# A nanobody against muconolactone D-isomerase

The target is muconolactone D-isomerase from an unclassified Rhodanobacter.

Target sequence: MNFLLNIIVRMQDVDASTKCALMKQEHIAAREHIANGQLRHIWRTPAQSGNWSIWDVDSTTELHEIVSGLPLYPWMTVTVHPLAAHPLMPHVKEAGLSGSDT

Starting nanobody, numbered sequentially along the chain: QVQLVESGGGSVQAGGSLRLSCVASGDISNLHILGWFRQAPGKEREGVAALFLKSKSTYYADSVKGRFTVSLDNAKNTVYLQMNSLKPEDTALYYCAAVVIKPSSGGIKATLIYWGQGTQVTVSA

Computed backbone of the complex, before any changes:
């Protein structure tokens, strides 16, 4: 199932060293989700602290568990947009497929 | 309200070990992060180690990796910091901190950070 997320991050009550540590852990978690194919796309929101991302996960419950477990979750405002298949894109290939996996 | 009580601080020679404890009590149902911070005289407060309770992942500052271990006893709501191979530069006031998320009207999270009073760690050469 595909979900479009908007994430806004507000860490105004967090000191600089703690913020740096949290960002490192957030990037580690995000890289793991990229590697397993769950986090398919992520973009910075221009001139804002936050991002837009596309997640491919099995359920709304799984999405909730993943997002609520992210290091920055306490400081996130998350908006979720479920996405359905569109007739103009009837065949969607997963990113990162190799010839040996087919 | 969340209450945090640290214990286990003291004086030790370089190369020694200490274990800090932090007992969390009160309204802890929405506890997301438990962490240890330290502040040496004339320095900014820095994060030392943390537990991310949902993901069960851990954070360590580069200066303490391989020497310090953070752990949780769920039955006692107690977070520990095991400090091994202590160095004089580890001398600081060590604080326990808790990050709590509570629901607010309007669908926006309210994030609160609670601090303990700290426990002194002194490492002599």
């Amino acid at each position: 199932m595909n979900f479009l997320l908007n994430i806004i991050v507000r860490m105004q009550d967090v000191d600089a060293s703690t913020k740096c540590a949290l960002m490192k852990q957030e990037h580690i978690a995000a890289r793991e989700h990229i590697a397993n194919g769950q986090l398919r796309h992520i973009w910075r929101t221009p001139a804002q602290s936050g991002n837009w991302s596309i997640w491919d996960v099995d359920s709304t419950t799984e999405l909730h568990e993943i997002v609520s477990g992210l290091p920055l979750y306490p400081w996130m405002t998350v908006t979720v947009h479920p996405l359905a298949a569109h007739p103009l894109m009837p065949h969607v290939k997963e990113a990162g497929l190799s010839g040996s996996d087919t | 309200q969340v209450q945090l009580v640290e214990s286990g601080g003291g004086s030790v020679q370089a190369g020694g070990s200490l274990r800090l404890s932090c007992v969390a009590s009160g309204d802890i149902s929405n506890l997301h992060i438990l962490g240890w911070f330290r502040q040496a005289p004339g320095k900014e407060r820095e994060g030392v180690a943390a537990l991310f309770l949902k993901s069960k992942s851990t954070y360590y500052a580069d200066s303490v990796k391989g020497r310090f271990t953070v752990s949780l006893d769920n039955a006692k709501n107690t977070v520990y910091l095991q400090m091994n191979s202590l160095k004089p530069e580890d001398t600081a006031l060590y604080y326990c901190a808790a990050v709590v998320i509570k629901p607010s009207s309007g669908g926006i999270k309210a994030t609160l950070i609670y601090w303990g009073q700290g426990t002194q760690v002194t490492v002599s050469a």

All structures and binding outcomes here are computer predictions, and none is a measurement.

## The CDR loops against the target's helices

The first trial pairs I33L in the binder's CDR1 with Y59D in CDR2. I33 rests against the target's W75, and Y59 against its A21 and Q25. The variant ranks far worse than the starting design, which remains the baseline. The model cannot place it reliably on the target. Leucine shifts a branch point and aspartate trades a broad ring for a small charge, so either could spoil the fit.

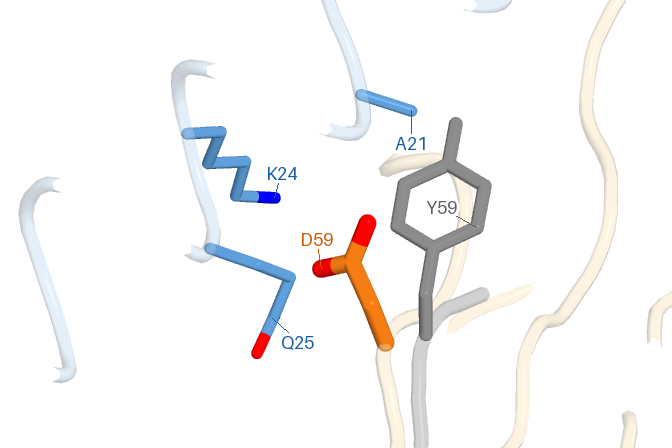
Y59D near target A21, K24 and Q25, with the old side chain in gray, the new one in orange and target residues in blue. In every panel, a dashed line is a polar contact in that particular model; the discussion ignores those that don't recur across predictions.

The next trial combines K54F in CDR2 with V99F in CDR3. K54 lies along the target's S68 and G69, while V99 meets its P74 and W75. The calculation strongly disfavors the pair, and the binding geometry becomes uncertain. Rigid rings may not fit where a flexible lysine and a compact valine do.

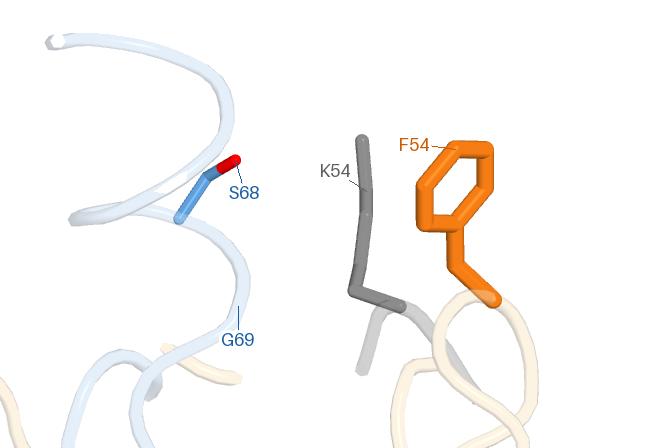
K54F beside target S68 and G69, with the variant laid onto the earlier design's pose.

T111I and I113V both alter CDR3. T111 hydrogen-bonds to the backbone of target P74 and leans on P74 and W75, whereas I113 only grazes W75. This variant is expected to be a weaker binder, and it has no dependable docked structure. Isoleucine lacks threonine's hydroxyl, a plausible cost, but the shortening at position 113 may also contribute.

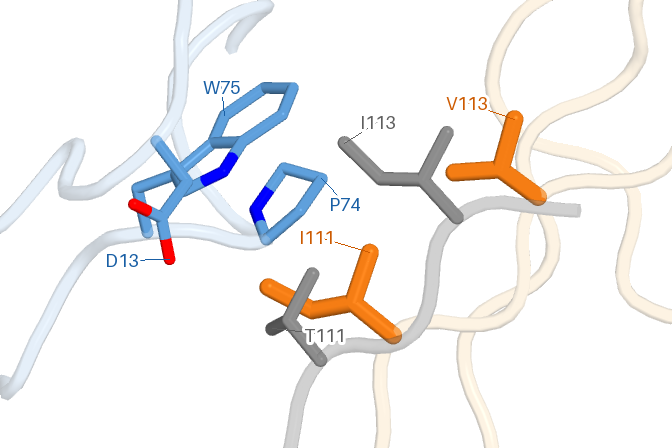
T111I and I113V with target D13, P74 and W75.

K54Y comes together with K109A in CDR3. The binder's K54 covers target S68 and G69, and its K109 lies against Y73 and P74 while hydrogen-bonding to the backbone of Y73 and M76. The result ranks far worse, with no trustworthy placement. Alanine can neither reach as far as lysine nor donate side-chain hydrogen bonds, though the ring at position 54 could be equally responsible.

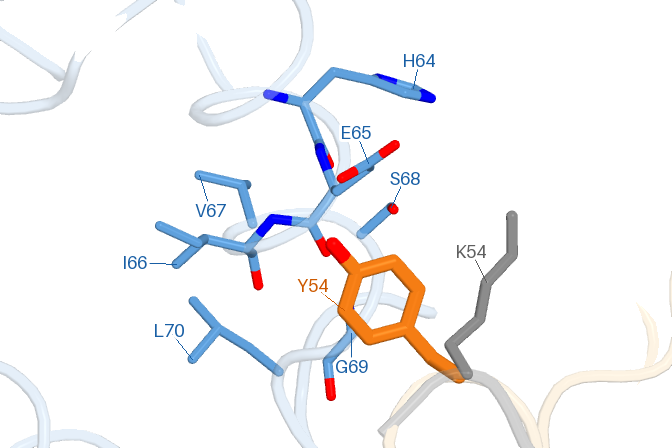
K54Y near target residues H64 through L70, with the variant laid onto the earlier design's pose.

Within CDR2, F52R and Y59R exchange aromatic residues for arginines. F52 contacts the target's L22, Q25 and P71, and Y59 its A21 and Q25. A much weaker binder is expected, and the model settles on no clear complex. Charged groups are probably poor substitutes for rings on this partly nonpolar surface, although the trial does not separate the two replacements.

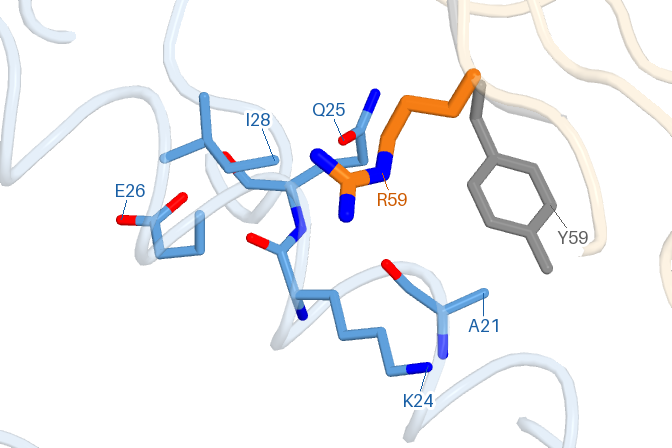
Y59R near target A21, K24, Q25, E26 and I28, with the variant laid onto the earlier design's pose.

## Around the target's G69 to M76

K109N, on its own, replaces the binder lysine that touches target Y73 and P74 and bonds to the backbone of Y73 and M76. The calculation disfavors it. N109 merely brushes those residues, and the hydrogen bonds are gone. In this setting, the shorter amide appears to have trouble reaching the backbone.

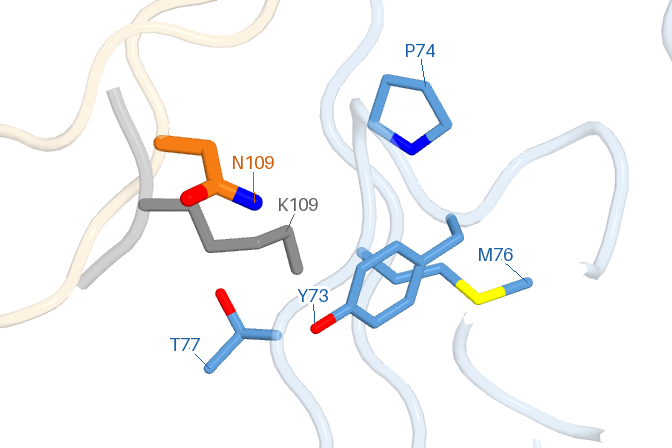
K109N with target Y73, P74, M76 and T77.

S55D changes a CDR2 serine that has only glancing contact with target G69. The variant ranks far worse and cannot be docked with confidence. So faint an original contact does not explain the loss. Perhaps a carboxylate is costly to bury here, or it disturbs the shape of the loop.

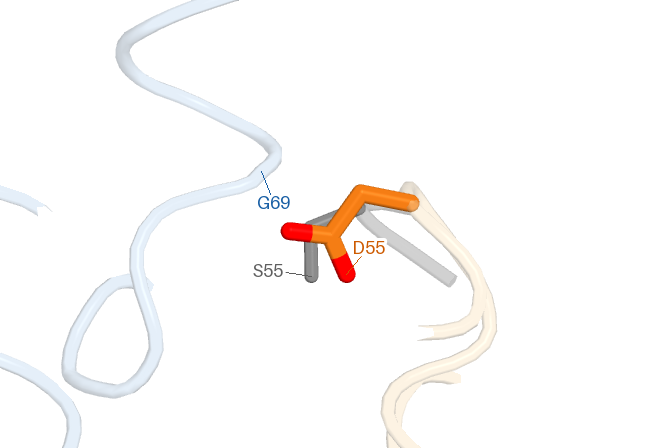
S55D near target G69, with the variant laid onto the earlier design's pose.

V99A trims the CDR3 valine that sits against target P74 and W75. It is expected to bind more weakly, and its position on the target is unresolved. Removing valine's methyl groups probably leaves a gap beside the two rings. Together with the earlier variant carrying V99F, this suggests a preference for moderate size, though only the alanine is tested alone.

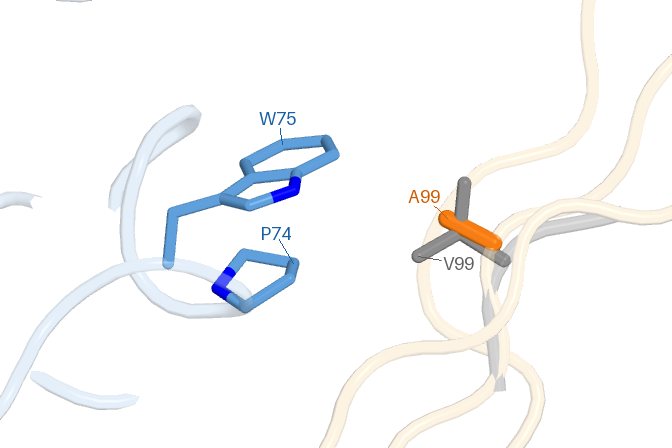
V99A beside target P74 and W75.

I101E and K109S replace CDR3 residues that both lie against target Y73 and P74, with K109 also bonding to the backbone of Y73 and M76. The pair is heavily disfavored by the calculation, which yields no reliable complex. Glutamate brings charge to a ring-lined surface and serine has little reach, so both are plausible causes.

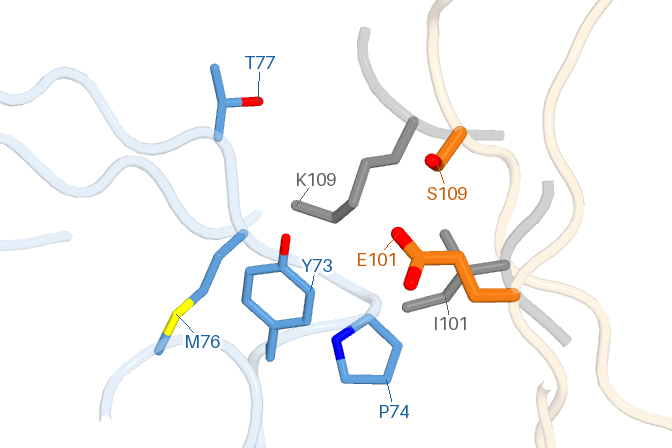
I101E and K109S with target Y73, P74, M76 and T77.

In CDR1, H32F replaces a histidine that contacts target Y73 and P74. The variant ranks far better and becomes the baseline, so F32 is carried forward. The phenylalanine keeps those contacts and extends to G69 and P71. A slightly larger, wholly nonpolar ring likely covers this proline-rich patch more completely, without polar nitrogens that must give up water to do so.

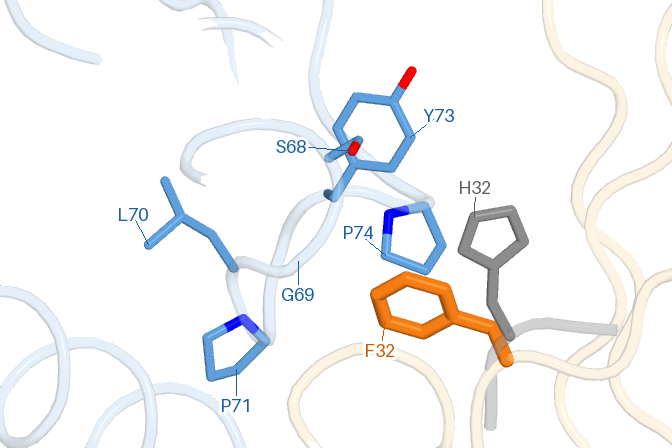
H32F with target S68, G69, L70, P71, Y73 and P74.

## The flanks of CDR2 and CDR3

I108T alters a CDR3 residue with no persistent contact to the target. It ranks about level with the baseline and is not kept. The threonine also stays clear of the target, which probably explains why the added polarity matters so little.

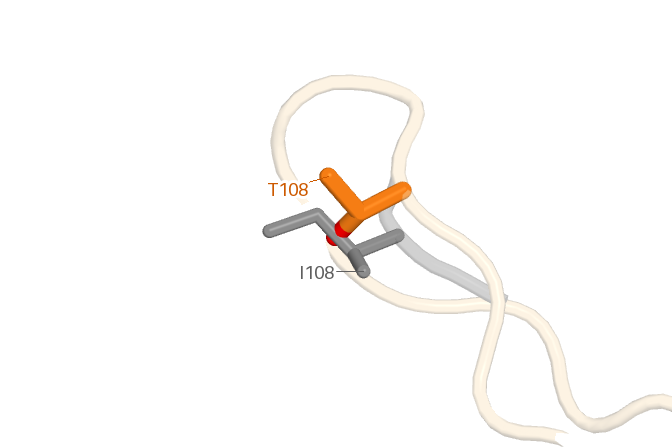
I108T, with no target residue close enough to be drawn.

S57V changes a CDR2 serine that likewise has no lasting contact with the target. The calculation disfavors the replacement. V57 just reaches target Q25, but the neighboring binder residue T58 loses its backbone hydrogen bond to Q25, and framework R45 loses its salt bridge to target D15. The branched side chain may nudge the loop out of position, costing more than the new contact returns.

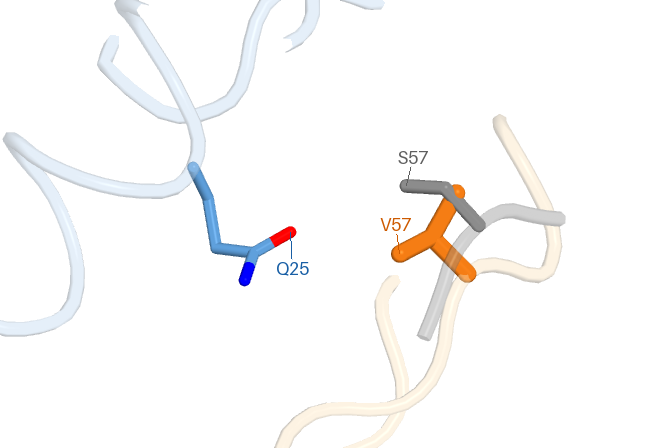
S57V near target Q25.

K109E reverses the charge of the binder residue that lies on target Y73 and P74 and bonds to the backbone of Y73 and M76. The expectation is a weaker binder. E109 no longer holds any regular contact with the target. Backbone carbonyls seek hydrogen-bond donors, and a carboxylate has none to offer, which likely accounts for the withdrawal.

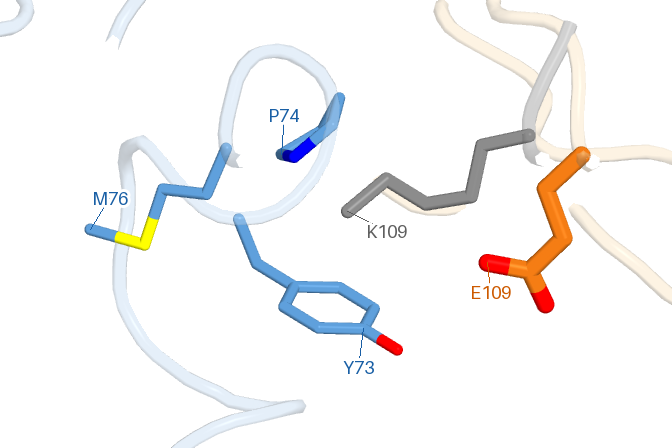
K109E with target Y73, P74 and M76.

Y59F removes only the hydroxyl from the CDR2 ring that rests on target A21 and Q25. It ranks worse than the baseline. F59 retains both contacts, while the salt bridge from binder R45 to target D15 disappears. The local contacts do not explain the result, though a small shift of the whole binder might.

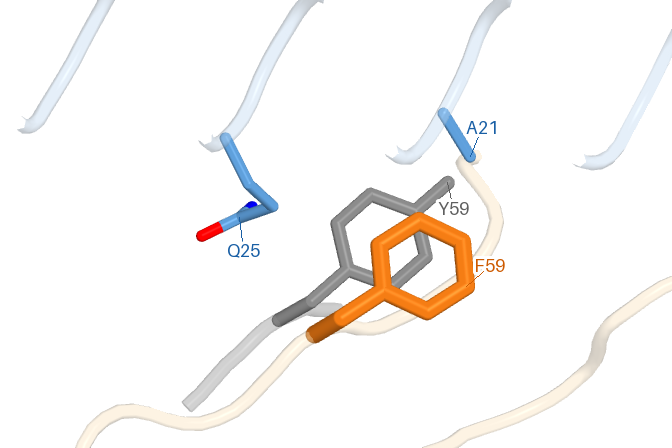
Y59F beside target A21 and Q25.

I101V and K109N shorten the CDR3 residues that share target Y73 and P74, including the lysine bonded to the backbone of Y73 and M76. Predicted binding is essentially unchanged, and neither replacement is kept. V101 preserves the isoleucine's contacts, while N109 touches Y73 and hydrogen-bonds to its backbone. K109N alone is disfavored in the starting design, so its tolerance here suggests that F32, V101 or both help the shorter donor find a partner.

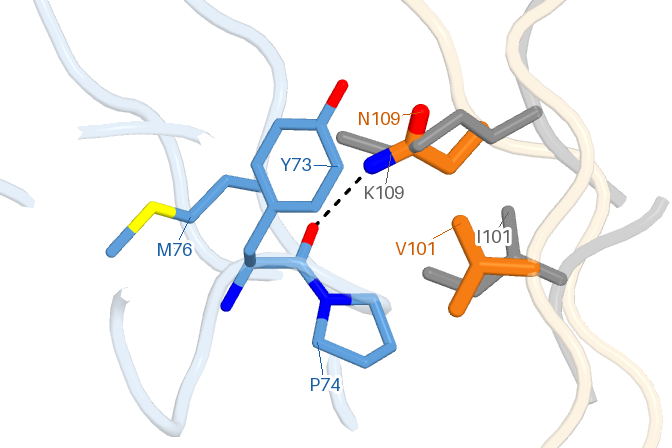
I101V and K109N with target Y73, P74 and M76.

## The surfaces around the target's Q25 and W75

F32Q is combined with Y59F. The binder's F32 spans target G69, P71, Y73 and P74, and its Y59 meets A21 and Q25. This variant is expected to be a far weaker binder. Q32 holds only P74, F59 keeps the tyrosine's contacts, and binder R45 again loses its salt bridge to target D15. Since Y59F alone costs less, the additional loss probably comes from replacing the broad ring at position 32 with a polar amide.

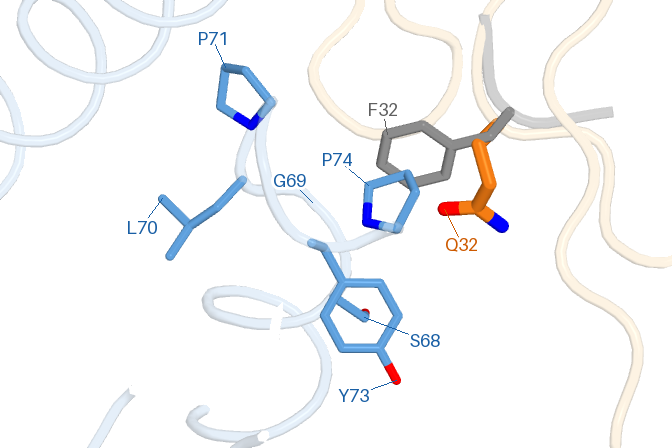
F32Q with target S68, G69, L70, P71, Y73 and P74.

Y59L accompanies I101V, changing the binder residues that face target A21 and Q25, and Y73 and P74, respectively. The calculation favors the baseline over this pair. L59 adds contact with target L22, V101 keeps its partners, and binder K54 gains a hydrogen bond to the backbone of target E65. However, K54 leaves target S68, binder T111 leaves W75, and binder R45 loses its backbone hydrogen bond to S17. The interface seems to shift without net benefit, and neither replacement can be singled out.

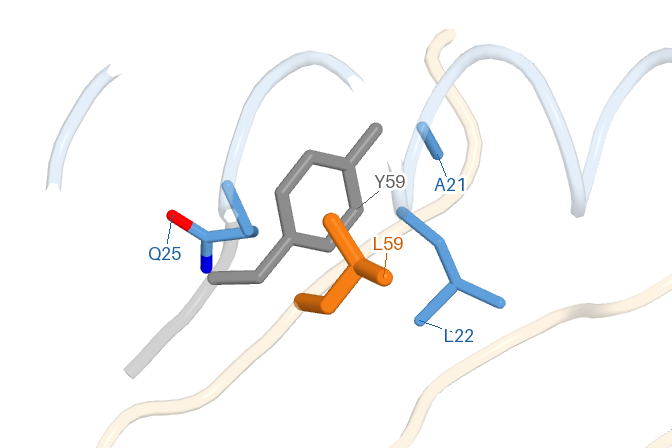
Y59L beside target A21, L22 and Q25.

I33F enlarges the CDR1 residue that sits against target W75. It ranks far worse. F33 contacts target L22 instead of W75, and binder T58 loses its backbone hydrogen bond to target Q25. The ring is probably too bulky for the space isoleucine fills, even though the adjacent position welcomes phenylalanine.

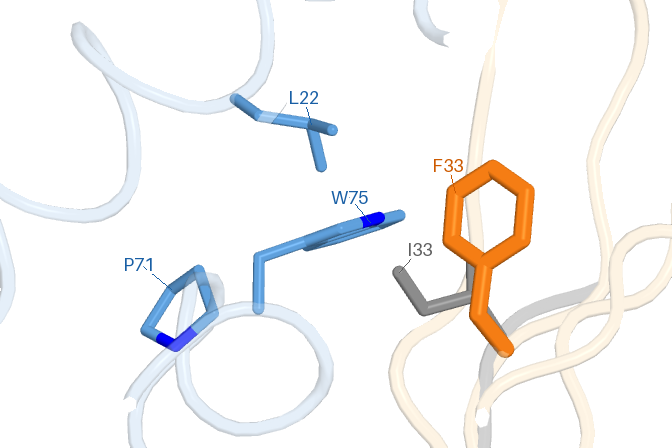
I33F with target L22, P71 and W75.

S104L and I113Y both lie in CDR3, where S104 stays away from the target and I113 lightly touches its V14 and W75. The variant is expected to be a stronger binder, and both replacements enter the baseline. L104 remains out of contact, while Y113 lies against target D13 and W75 and hydrogen-bonds to both. Binder K109 trades side-on contact with target P74 for a hydrogen bond to its backbone. In the framework, F37 leaves target T18 and R45 loses its backbone hydrogen bond to S17. Tyrosine's ring and hydroxyl offer the likelier explanation for the gain, but no variant separates it from S104L.

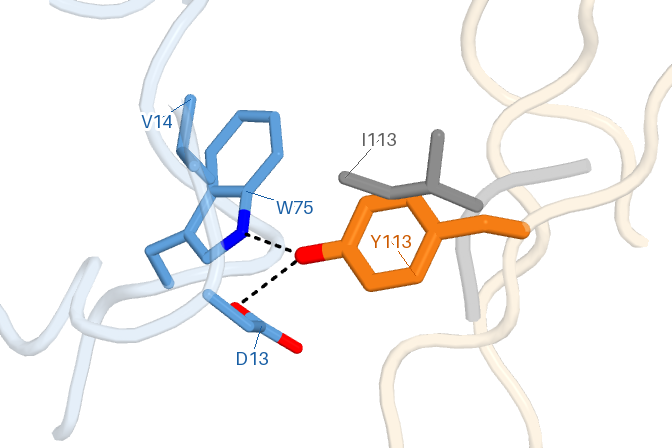
I113Y with target D13, V14 and W75.

## The resulting interface

The best design overall carries H32F, S104L and I113Y. It ranks far better than the starting nanobody, and its complex is modelled with confidence.

Its sequence: QVQLVESGGGSVQAGGSLRLSCVASGDISNLFILGWFRQAPGKEREGVAALFLKSKSTYYADSVKGRFTVSLDNAKNTVYLQMNSLKPEDTALYYCAAVVIKPLSGGIKATLYYWGQGTQVTVSA

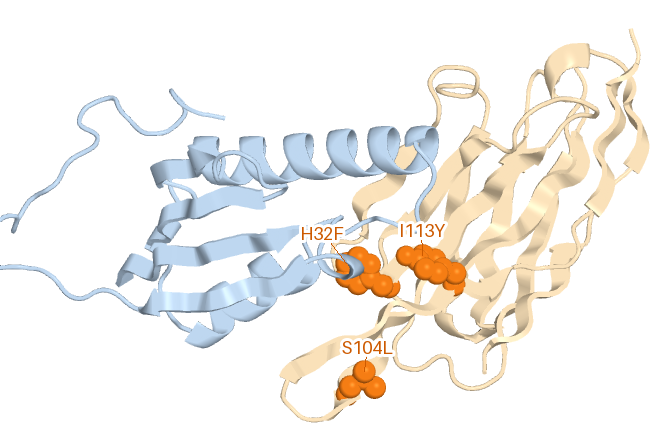
The whole final complex, with the target in pale blue, the binder in pale orange and side chains that differ from the start as orange spheres.

The predictions favor close nonpolar coverage of the target's P71, Y73, P74 and W75. On the binder, this means a phenylalanine at position 32, whose introduction is the clearest single gain, and medium-sized branched side chains at 33, 99 and 101. Polar groups complete the fit: K109 bonds to the backbone of target Y73, P74 and M76, T111 to that of P74, and Y113 to D13 and W75.

In CDR2, the favored design keeps F52 against target L22, Q25 and P71, Y59 against A21 and Q25, and the T58 backbone bond to Q25. K54 lies along target S68 and G69, with a hydrogen bond to S68 and a salt bridge to E65. Binder position 108, away from the target, tolerates threonine.

Single replacements argue against negative charge at binder positions 55 and 109, a bulky ring at 33, alanine at 99, valine at 57 and loss of the hydroxyl at 59. Rings at 54 and 99, and charges at 52, 59 and 101, are also suspect, though tested only in pairs. Overall, the calculation prefers side chains sized to the target's proline and aromatic rings, with hydrogen-bond donors able to reach the backbone beside them.